Mutational analysis of a minibinder against the ribonuclease P protein component

The target is the ribonuclease P protein component from Syntrophomonadaceae: MLNRMFRISKSKDYQHTYRNGLKIPGKYLIAYISANGMGKNRFGVVASKKVGNAVKRNKAKRRLRAIARESQGKLSQGHDIVMIARQSMVGADYNRIEKDFYTVMKKARLC

The starting design is a 65-residue minibinder: EKKVSFTFHKHDGNVMVFAVDKDNPDEVLDPYEMSFKDFLKLRKKAKSFKELEKLLAKYILGIDQ

Predicted structure:
Amino acid sequence: MLNRMFRISKSKDYQHTYRNGLKIPGKYLIAYISANGMGKNRFGVVASKKVGNAVKRNKAKRRLRAIARESQGKLSQGHDIVMIARQSMVGADYNRIEKDFYTVMKKARLC
Amino acid sequence: EKKVSFTFHKHDGNVMVFAVDKDNPDEVLDPYEMSFKDFLKLRKKAKSFKELEKLLAKYILGIDQ
């Protein structure tokens, strides 16, 4: 799991980014991105109901959290990033999801 | 007995559902997204807000409360 200091933990912060953030859809995930004024990036990971049962949702979330953890030091800082796993992640190759993540981040100008 | 409540945020045809620890209400436990259409089906199945919270606890957290 992401370290607590790199995790969005408050519902109001999720809601703020989900409501007001820049929406960038990818093939496997959707990112909502807002500036946070903290000098660091924070990540929130959400699985859609369409991903499936709790087991499938937890797997999808773990894969996104791993990608986010590995992205530390590779992205511009100061943003809250809410990622929603799409149904297309189910059965998808990890490397393709990771590539999609960086495509989405490039569109958001974070890398 | 139950230490979890739920809040909701509708956006763009979807609902983000937050399970919130009542003892630490600023922190979410496991955010979850469903379509507004699916949310309404669940709301219709639930005959009260308390029953809706029980269904959400089962769907999101895998617990019976």

All structures and changes in binding described here are computational predictions, not measurements.

The first mutant carries D30E and E33D in the binder's third strand. Asp30 forms a salt bridge with target Lys61, while Glu33 hydrogen-bonds to target Tyr18, touches Ile84 and pairs its backbone with Ala47 and Lys49. Predicted affinity is essentially unchanged, so the starting design remains the reference, the best design so far. Both replacements keep their charge and side-chain partners, which may explain the tolerance, although the backbone bond to target Ala47 is lost.

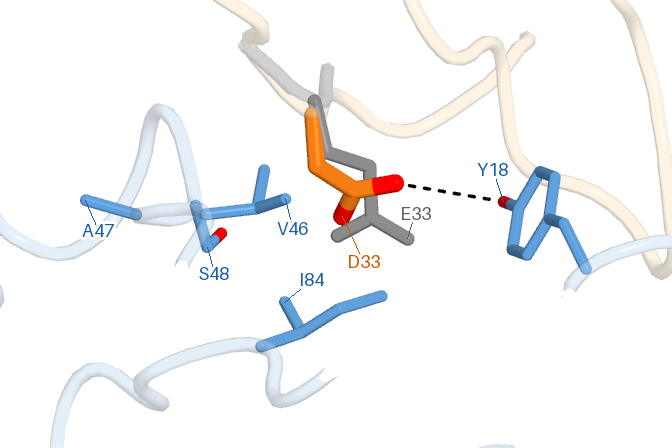
E33D near target Tyr18, Ala47 and Ile84, with the old side chain gray, the new one orange and target residues blue. These views use one predicted model apiece and draw its polar contacts as dashes; the description keeps to bonds found in a majority of the models.

The next mutant combines E33D with H11Q. Binder His11, in the first strand, lies against target Tyr18 and Arg19 and hydrogen-bonds to the Tyr18 backbone. Predicted affinity decreases, and the reference stands. The mutant cannot be placed reliably on the target. Since E33D is tolerated alongside D30E, suspicion falls on the loss of the histidine ring, though H11Q is not tested alone.

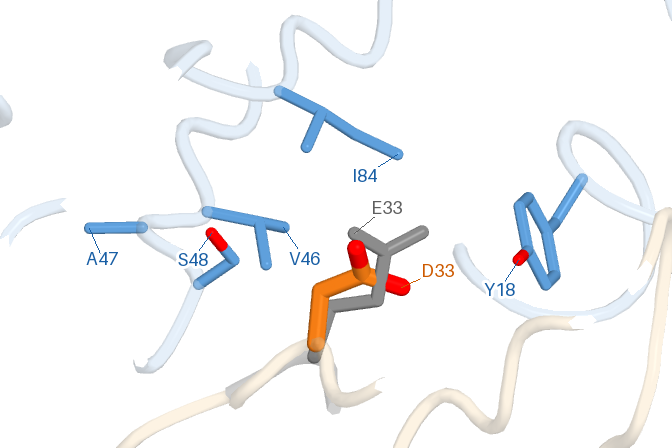
E33D with target Tyr18, Val46, Ala47, Ser48 and Ile84.

P31Y and M34D alter the third strand, where Pro31 rests against target Tyr14 and Val46, and Met34 against target Lys49. Predicted affinity is lower, and neither mutation is kept. No dependable binding geometry emerges. A bulky tyrosine could crowd the interface, or aspartate could be a poor substitute for methionine's nonpolar chain.

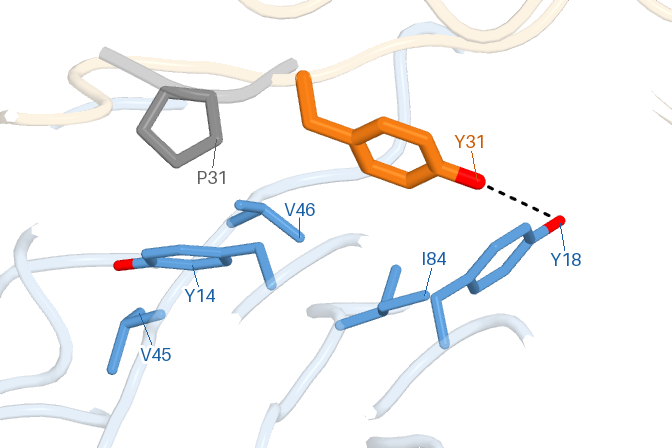
P31Y beside target Tyr14, Val45 and Val46.

E33T removes the binder carboxylate that hydrogen-bonds to target Tyr18. Predicted affinity stays about level, and the reference is retained. Thr33 preserves the backbone pairing with target Ala47 and Lys49 but touches Val46 and Ser48 instead of Tyr18 and Ile84. The glutamate's charge and side-chain hydrogen bond therefore appear replaceable.

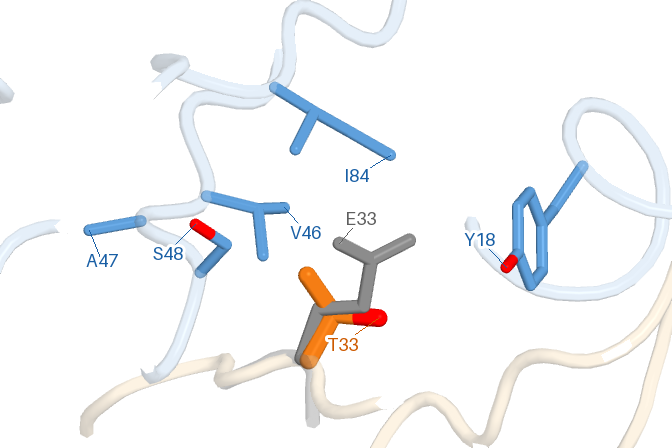
E33T among target Tyr18, Val46, Ser48 and Ile84.

H9L and Y32N come next. Binder His9, in the first strand, contacts target Gln15 and Arg19, and binder Tyr32, in the third, lies against target Lys49 and Arg57. Predicted affinity increases, and this mutant becomes the reference. Leu9 adds contact with target Tyr18, and Asn32 hydrogen-bonds to target Arg57 and Lys61. Binder Asp30 gains a backbone hydrogen bond to target Lys61, while binder Asp38 leaves target Lys49. Either better nonpolar packing or an amide suited to the basic residues could account for the gain.

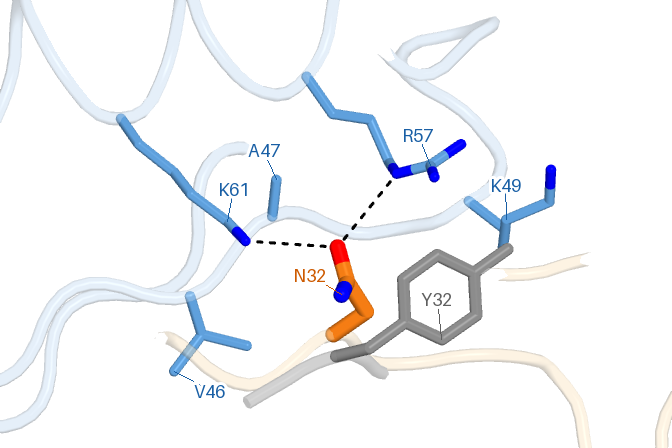
Y32N with target Lys49, Arg57 and Lys61.

K10F replaces a first-strand lysine that has no lasting contact with the target. There is little change in predicted affinity, and Lys10 stays. Phe10 makes a backbone hydrogen bond to target Arg19, and contacts shift around binder Val28 and Asp30. A backbone bond needs no particular side chain, so the ring probably adds little.

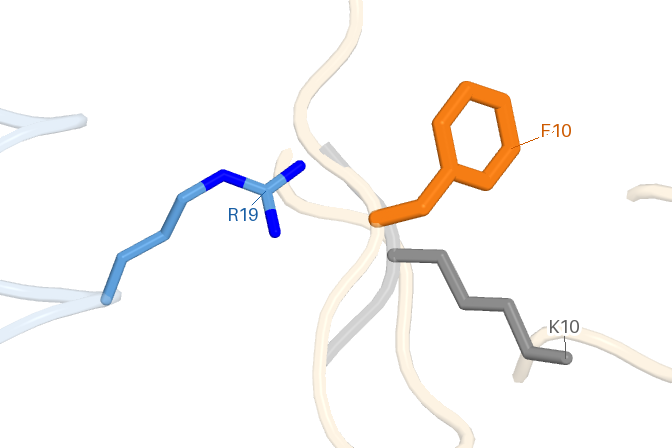
K10F next to target Arg19.

Another mutant combines V28P, D30P, P31L and I60L. In the reference, loop residue Val28 pairs its backbone with target Ser9 and touches Ser11 and Tyr14, and Asp30 forms salt bridges with target Arg7 and Arg65. Pro31 meets target Tyr14 and Val46, and Ile60, in the second helix, contacts target Lys49 and Arg57. Predicted affinity is far lower, and the set is discarded. The complex is too uncertain to assign contacts. Proline lacks an amide hydrogen and restricts the backbone, so the new prolines may disrupt this segment, but the lost charge or the larger residue at position 31 could also matter.

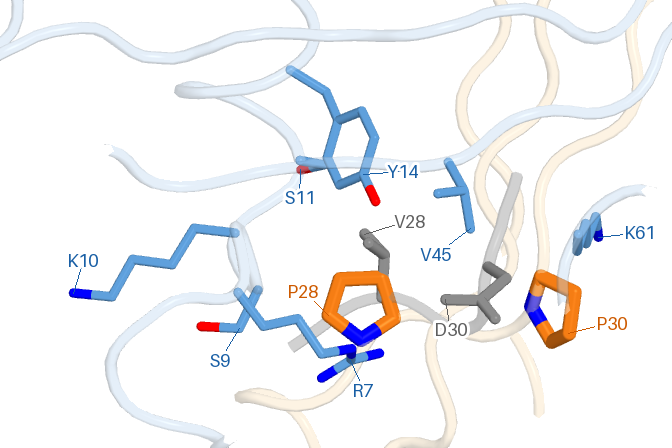
D30P and V28P, overlaid on the reference pose, near target Arg7, Ser9, Tyr14 and Lys61.

P31A trims the binder proline that touches target Tyr14 and Val46 and makes a backbone hydrogen bond to Lys61. Predicted affinity is higher, making this the new reference. Ala31 keeps the hydrogen bond but gives up the packing. Binder Val28 gains contact with target Ser9 and Lys10, binder Asp30 trades its other Lys61 contacts for a salt bridge, and binder Glu27 loses one with target Arg4. A small, less constrained residue may let the strand settle more comfortably.

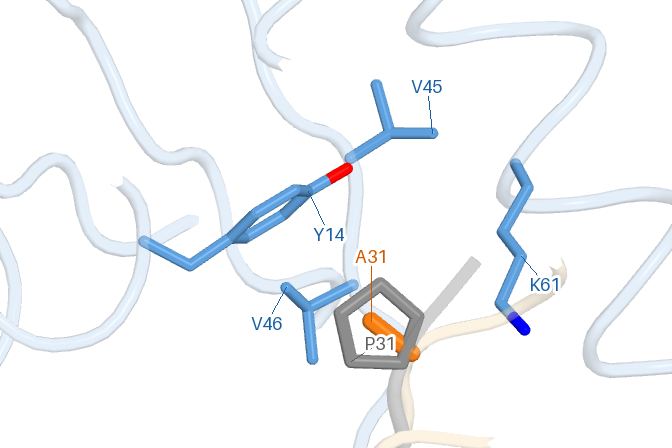
P31A with target Tyr14, Val45, Val46 and Lys61.

F18V, A31M, Y59Q and I60W are introduced together. Second-strand Phe18 covers target Ser11, Tyr14 and Gln15, and Ala31 bonds to target Lys61. Binder Tyr59 only grazes target Lys49 and Arg57, both of which binder Ile60 contacts. Predicted affinity decreases sharply, leaving the reference in place. Val18 retains just a marginal contact with target Ser11, Met31 reaches target Tyr14 and Val46, Gln59 skims target Arg57, and Trp60 leans on target Lys49 and Arg57. Lost aromatic coverage and added bulk at position 31 are both plausible causes.

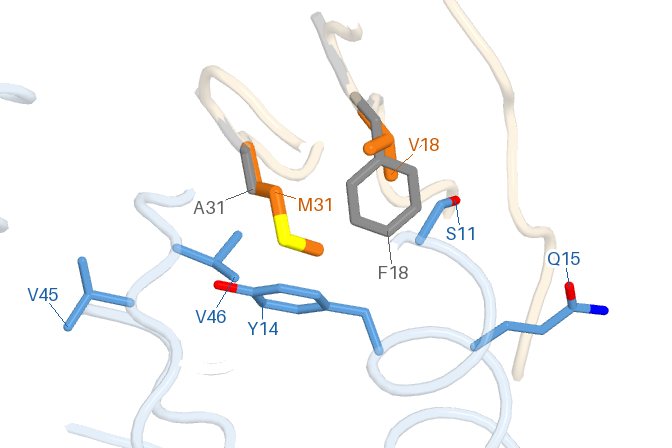
A31M and F18V near target Ser11, Tyr14, Gln15 and Val46.

N14L changes a second-strand asparagine that only brushes target Tyr18. Predicted affinity is much the same, and the mutation is not adopted. Leu14 is equally peripheral, so its hydrophobic surface probably has little to engage.

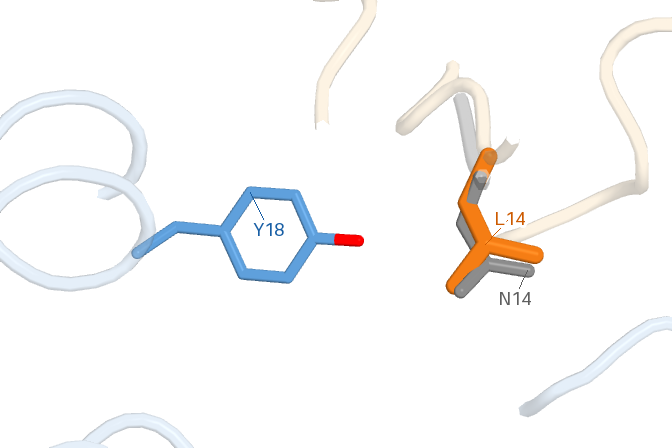
N14L beside target Tyr18.

L9E puts an acid in place of the binder leucine that contacts target Gln15, Tyr18 and Arg19. Predicted affinity holds steady, and the reference keeps Leu9. Glu9 still touches target Gln15 and Tyr18 and forms a salt bridge with Arg19. The cost of stripping water from the charges may offset their attraction.

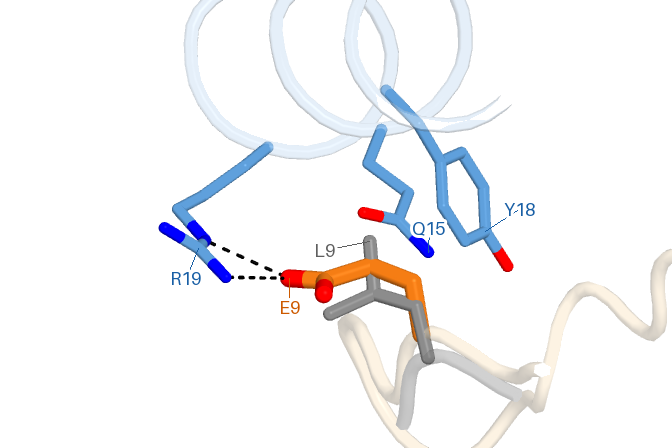
L9E with target Gln15, Tyr18 and Arg19.

F36Y adds a hydroxyl to a first-helix residue with no persistent target contact. Predicted affinity hardly moves, and the reference is unchanged. Tyr36 also stays out of the interface, which likely explains the result.

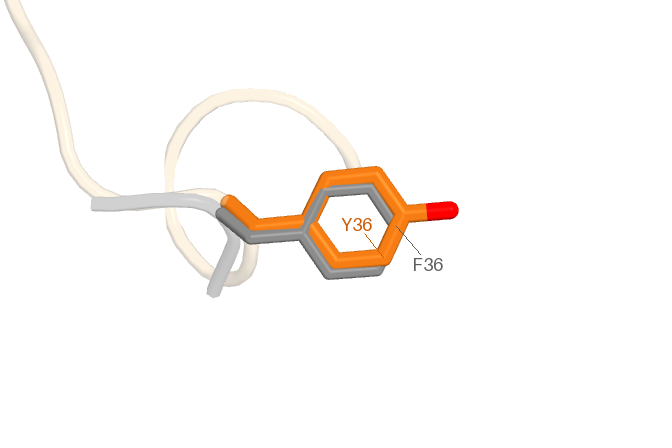
F36Y, with no target residue close enough to be drawn.

E33L and Y59A replace the binder glutamate bonded to target Tyr18 and the tyrosine at the fringe of target Lys49 and Arg57. The pair increases predicted affinity and is carried forward. Leu33 sits against target Tyr18 and Ile84 with its backbone pairing intact, and Ala59 makes backbone hydrogen bonds to target Lys49 and Arg57. Binder His11 gains a backbone bond to target Tyr18, although binder Leu9 loses touch with that residue. Leucine plausibly suits this largely nonpolar patch, and alanine may let the helix approach, but their contributions cannot be separated.

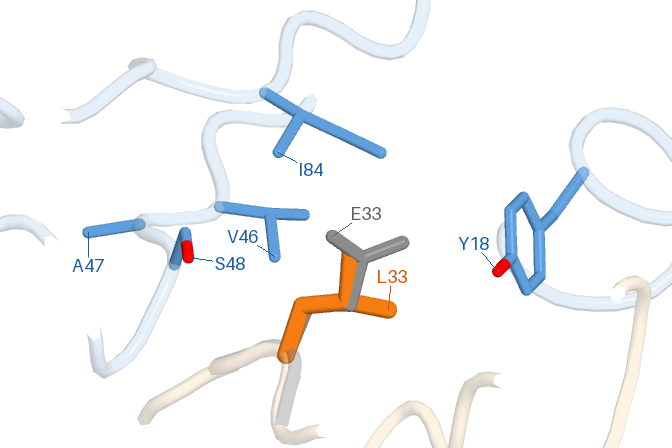
E33L among target Tyr18, Val46, Ala47 and Ile84.

A31L enlarges the binder alanine, which now touches target Tyr14 as well as bonding to Lys61. Predicted affinity is much lower, so Ala31 stays. Leu31 adds contact with target Val46, while binder Ala59 loses its bond to target Lys49. These modest changes do not explain so large a drop. The site may have too little room for leucine without strain, consistent with the earlier mutants that carry large residues here.

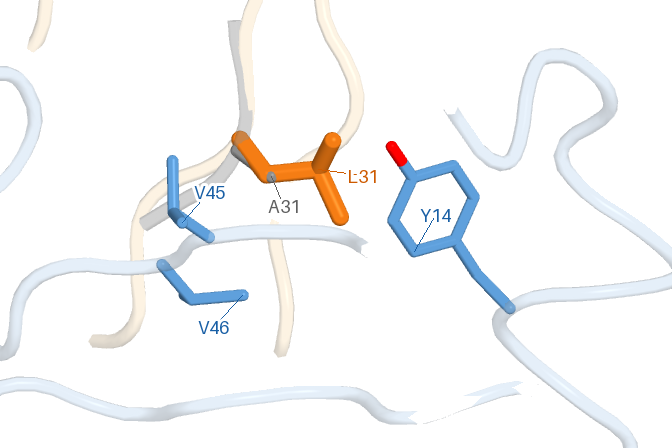
A31L beside target Tyr14, Val45 and Val46.

M16N and F18L alter the second strand, where Met16 contacts target Tyr18 and Val46 and Phe18 spans target Ser11, Tyr14 and Gln15. Predicted affinity decreases, and both are dropped. Asn16 hydrogen-bonds to target Tyr18 but no longer reaches Val46, and Leu18 touches only target Ser11. Binder His11 shifts from target Arg19 toward the target's own Tyr32. The new polar bonds apparently fail to compensate for a thinner hydrophobic layer.

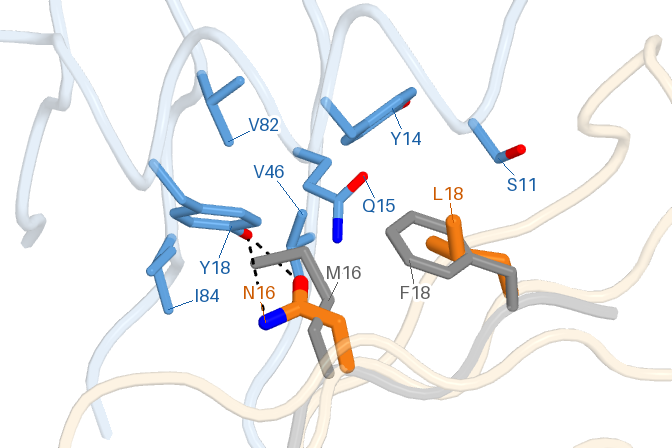
M16N and F18L near target Ser11, Tyr14, Gln15, Tyr18 and Val46.

E1S, V4I, K50D and I60L form the next mutant. Of the binder residues replaced, only Ile60 steadily engages the target, resting on Lys49 and making a backbone hydrogen bond to Arg57. Predicted affinity is higher, and all four mutations enter the reference. Leu60 makes the same contacts, the other three remain outside the interface, and binder Ala59 loses its bond to target Lys49. The contacts offer no explanation for the gain.

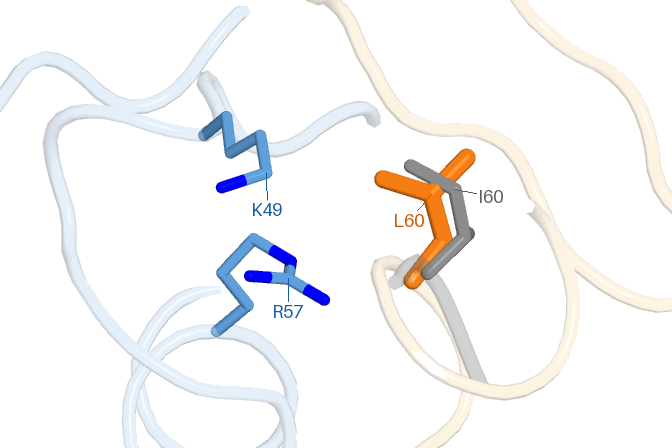
I60L with target Lys49 and Arg57.

L9Y, D21P, P25K and D38E are made together. Binder Leu9 contacts target Gln15 and Arg19, loop residue Pro25 grazes target Ser11, and binder Asp21 and Asp38 have no stable target partners. Predicted affinity increases, and the mutant becomes the reference. Tyr9 lies across target Gln15, Tyr18 and Arg19 and hydrogen-bonds to Arg19, while Glu38, in the first helix, forms a salt bridge with target Lys49. Binder Met16 regains target Tyr14, and Pro21 and Lys25 add no contacts. The longer reach of tyrosine and glutamate is a likely explanation, though neither is tested alone.

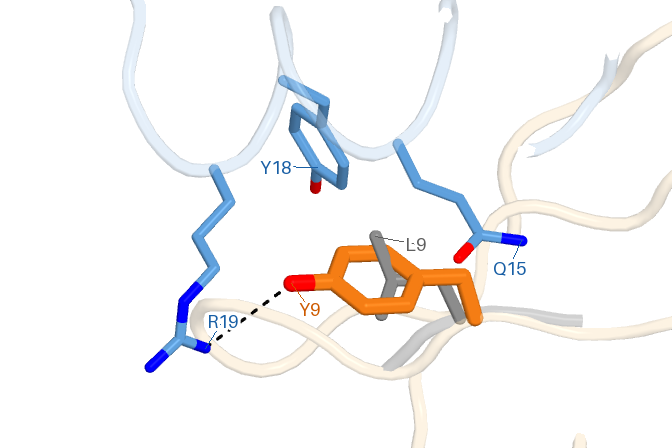
L9Y beside target Gln15, Tyr18 and Arg19.

This last mutant is the best design overall, with a predicted affinity far higher than that of the start: SKKISFTFYKHDGNVMVFAVPKDNKDEVLDANLMSFKEFLKLRKKAKSFDELEKLLAKALLGIDQ

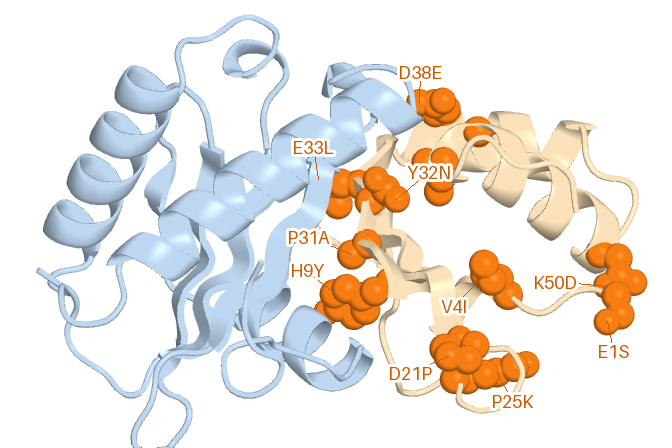
The final complex, with the target pale blue, the binder pale orange and side chains that differ from the start as orange spheres.

The predictions favor a binder that pairs its backbone with the target, through position 33 to target Ala47 and Lys49 and through loop positions 26 and 28 to target Ser11 and Ser9. They also favor nonpolar and aromatic cover over target Tyr14, Tyr18, Val46 and Ile84, supplied by binder Met16, Phe18, Val28 and Leu33, with the rings of binder Tyr9 and His11 extending it to target Arg19. The target's basic residues are best met by acids and hydrogen-bond acceptors: binder Asp30 for Lys61, Asn32 for Arg57 and Lys61, Glu38 for Lys49, and the backbone of Ala59 and Leu60 for Arg57.

The clearest single preference is for alanine at binder position 31, as most others are inferred from combined mutations. The predictions argue against bulk at that position and, less directly, against prolines at 28 and 30, smaller or polar residues at 16 and 18, and glutamine at 11. Larger or more hydrophobic side chains at the peripheral positions 10, 14 and 36 bring no predicted benefit.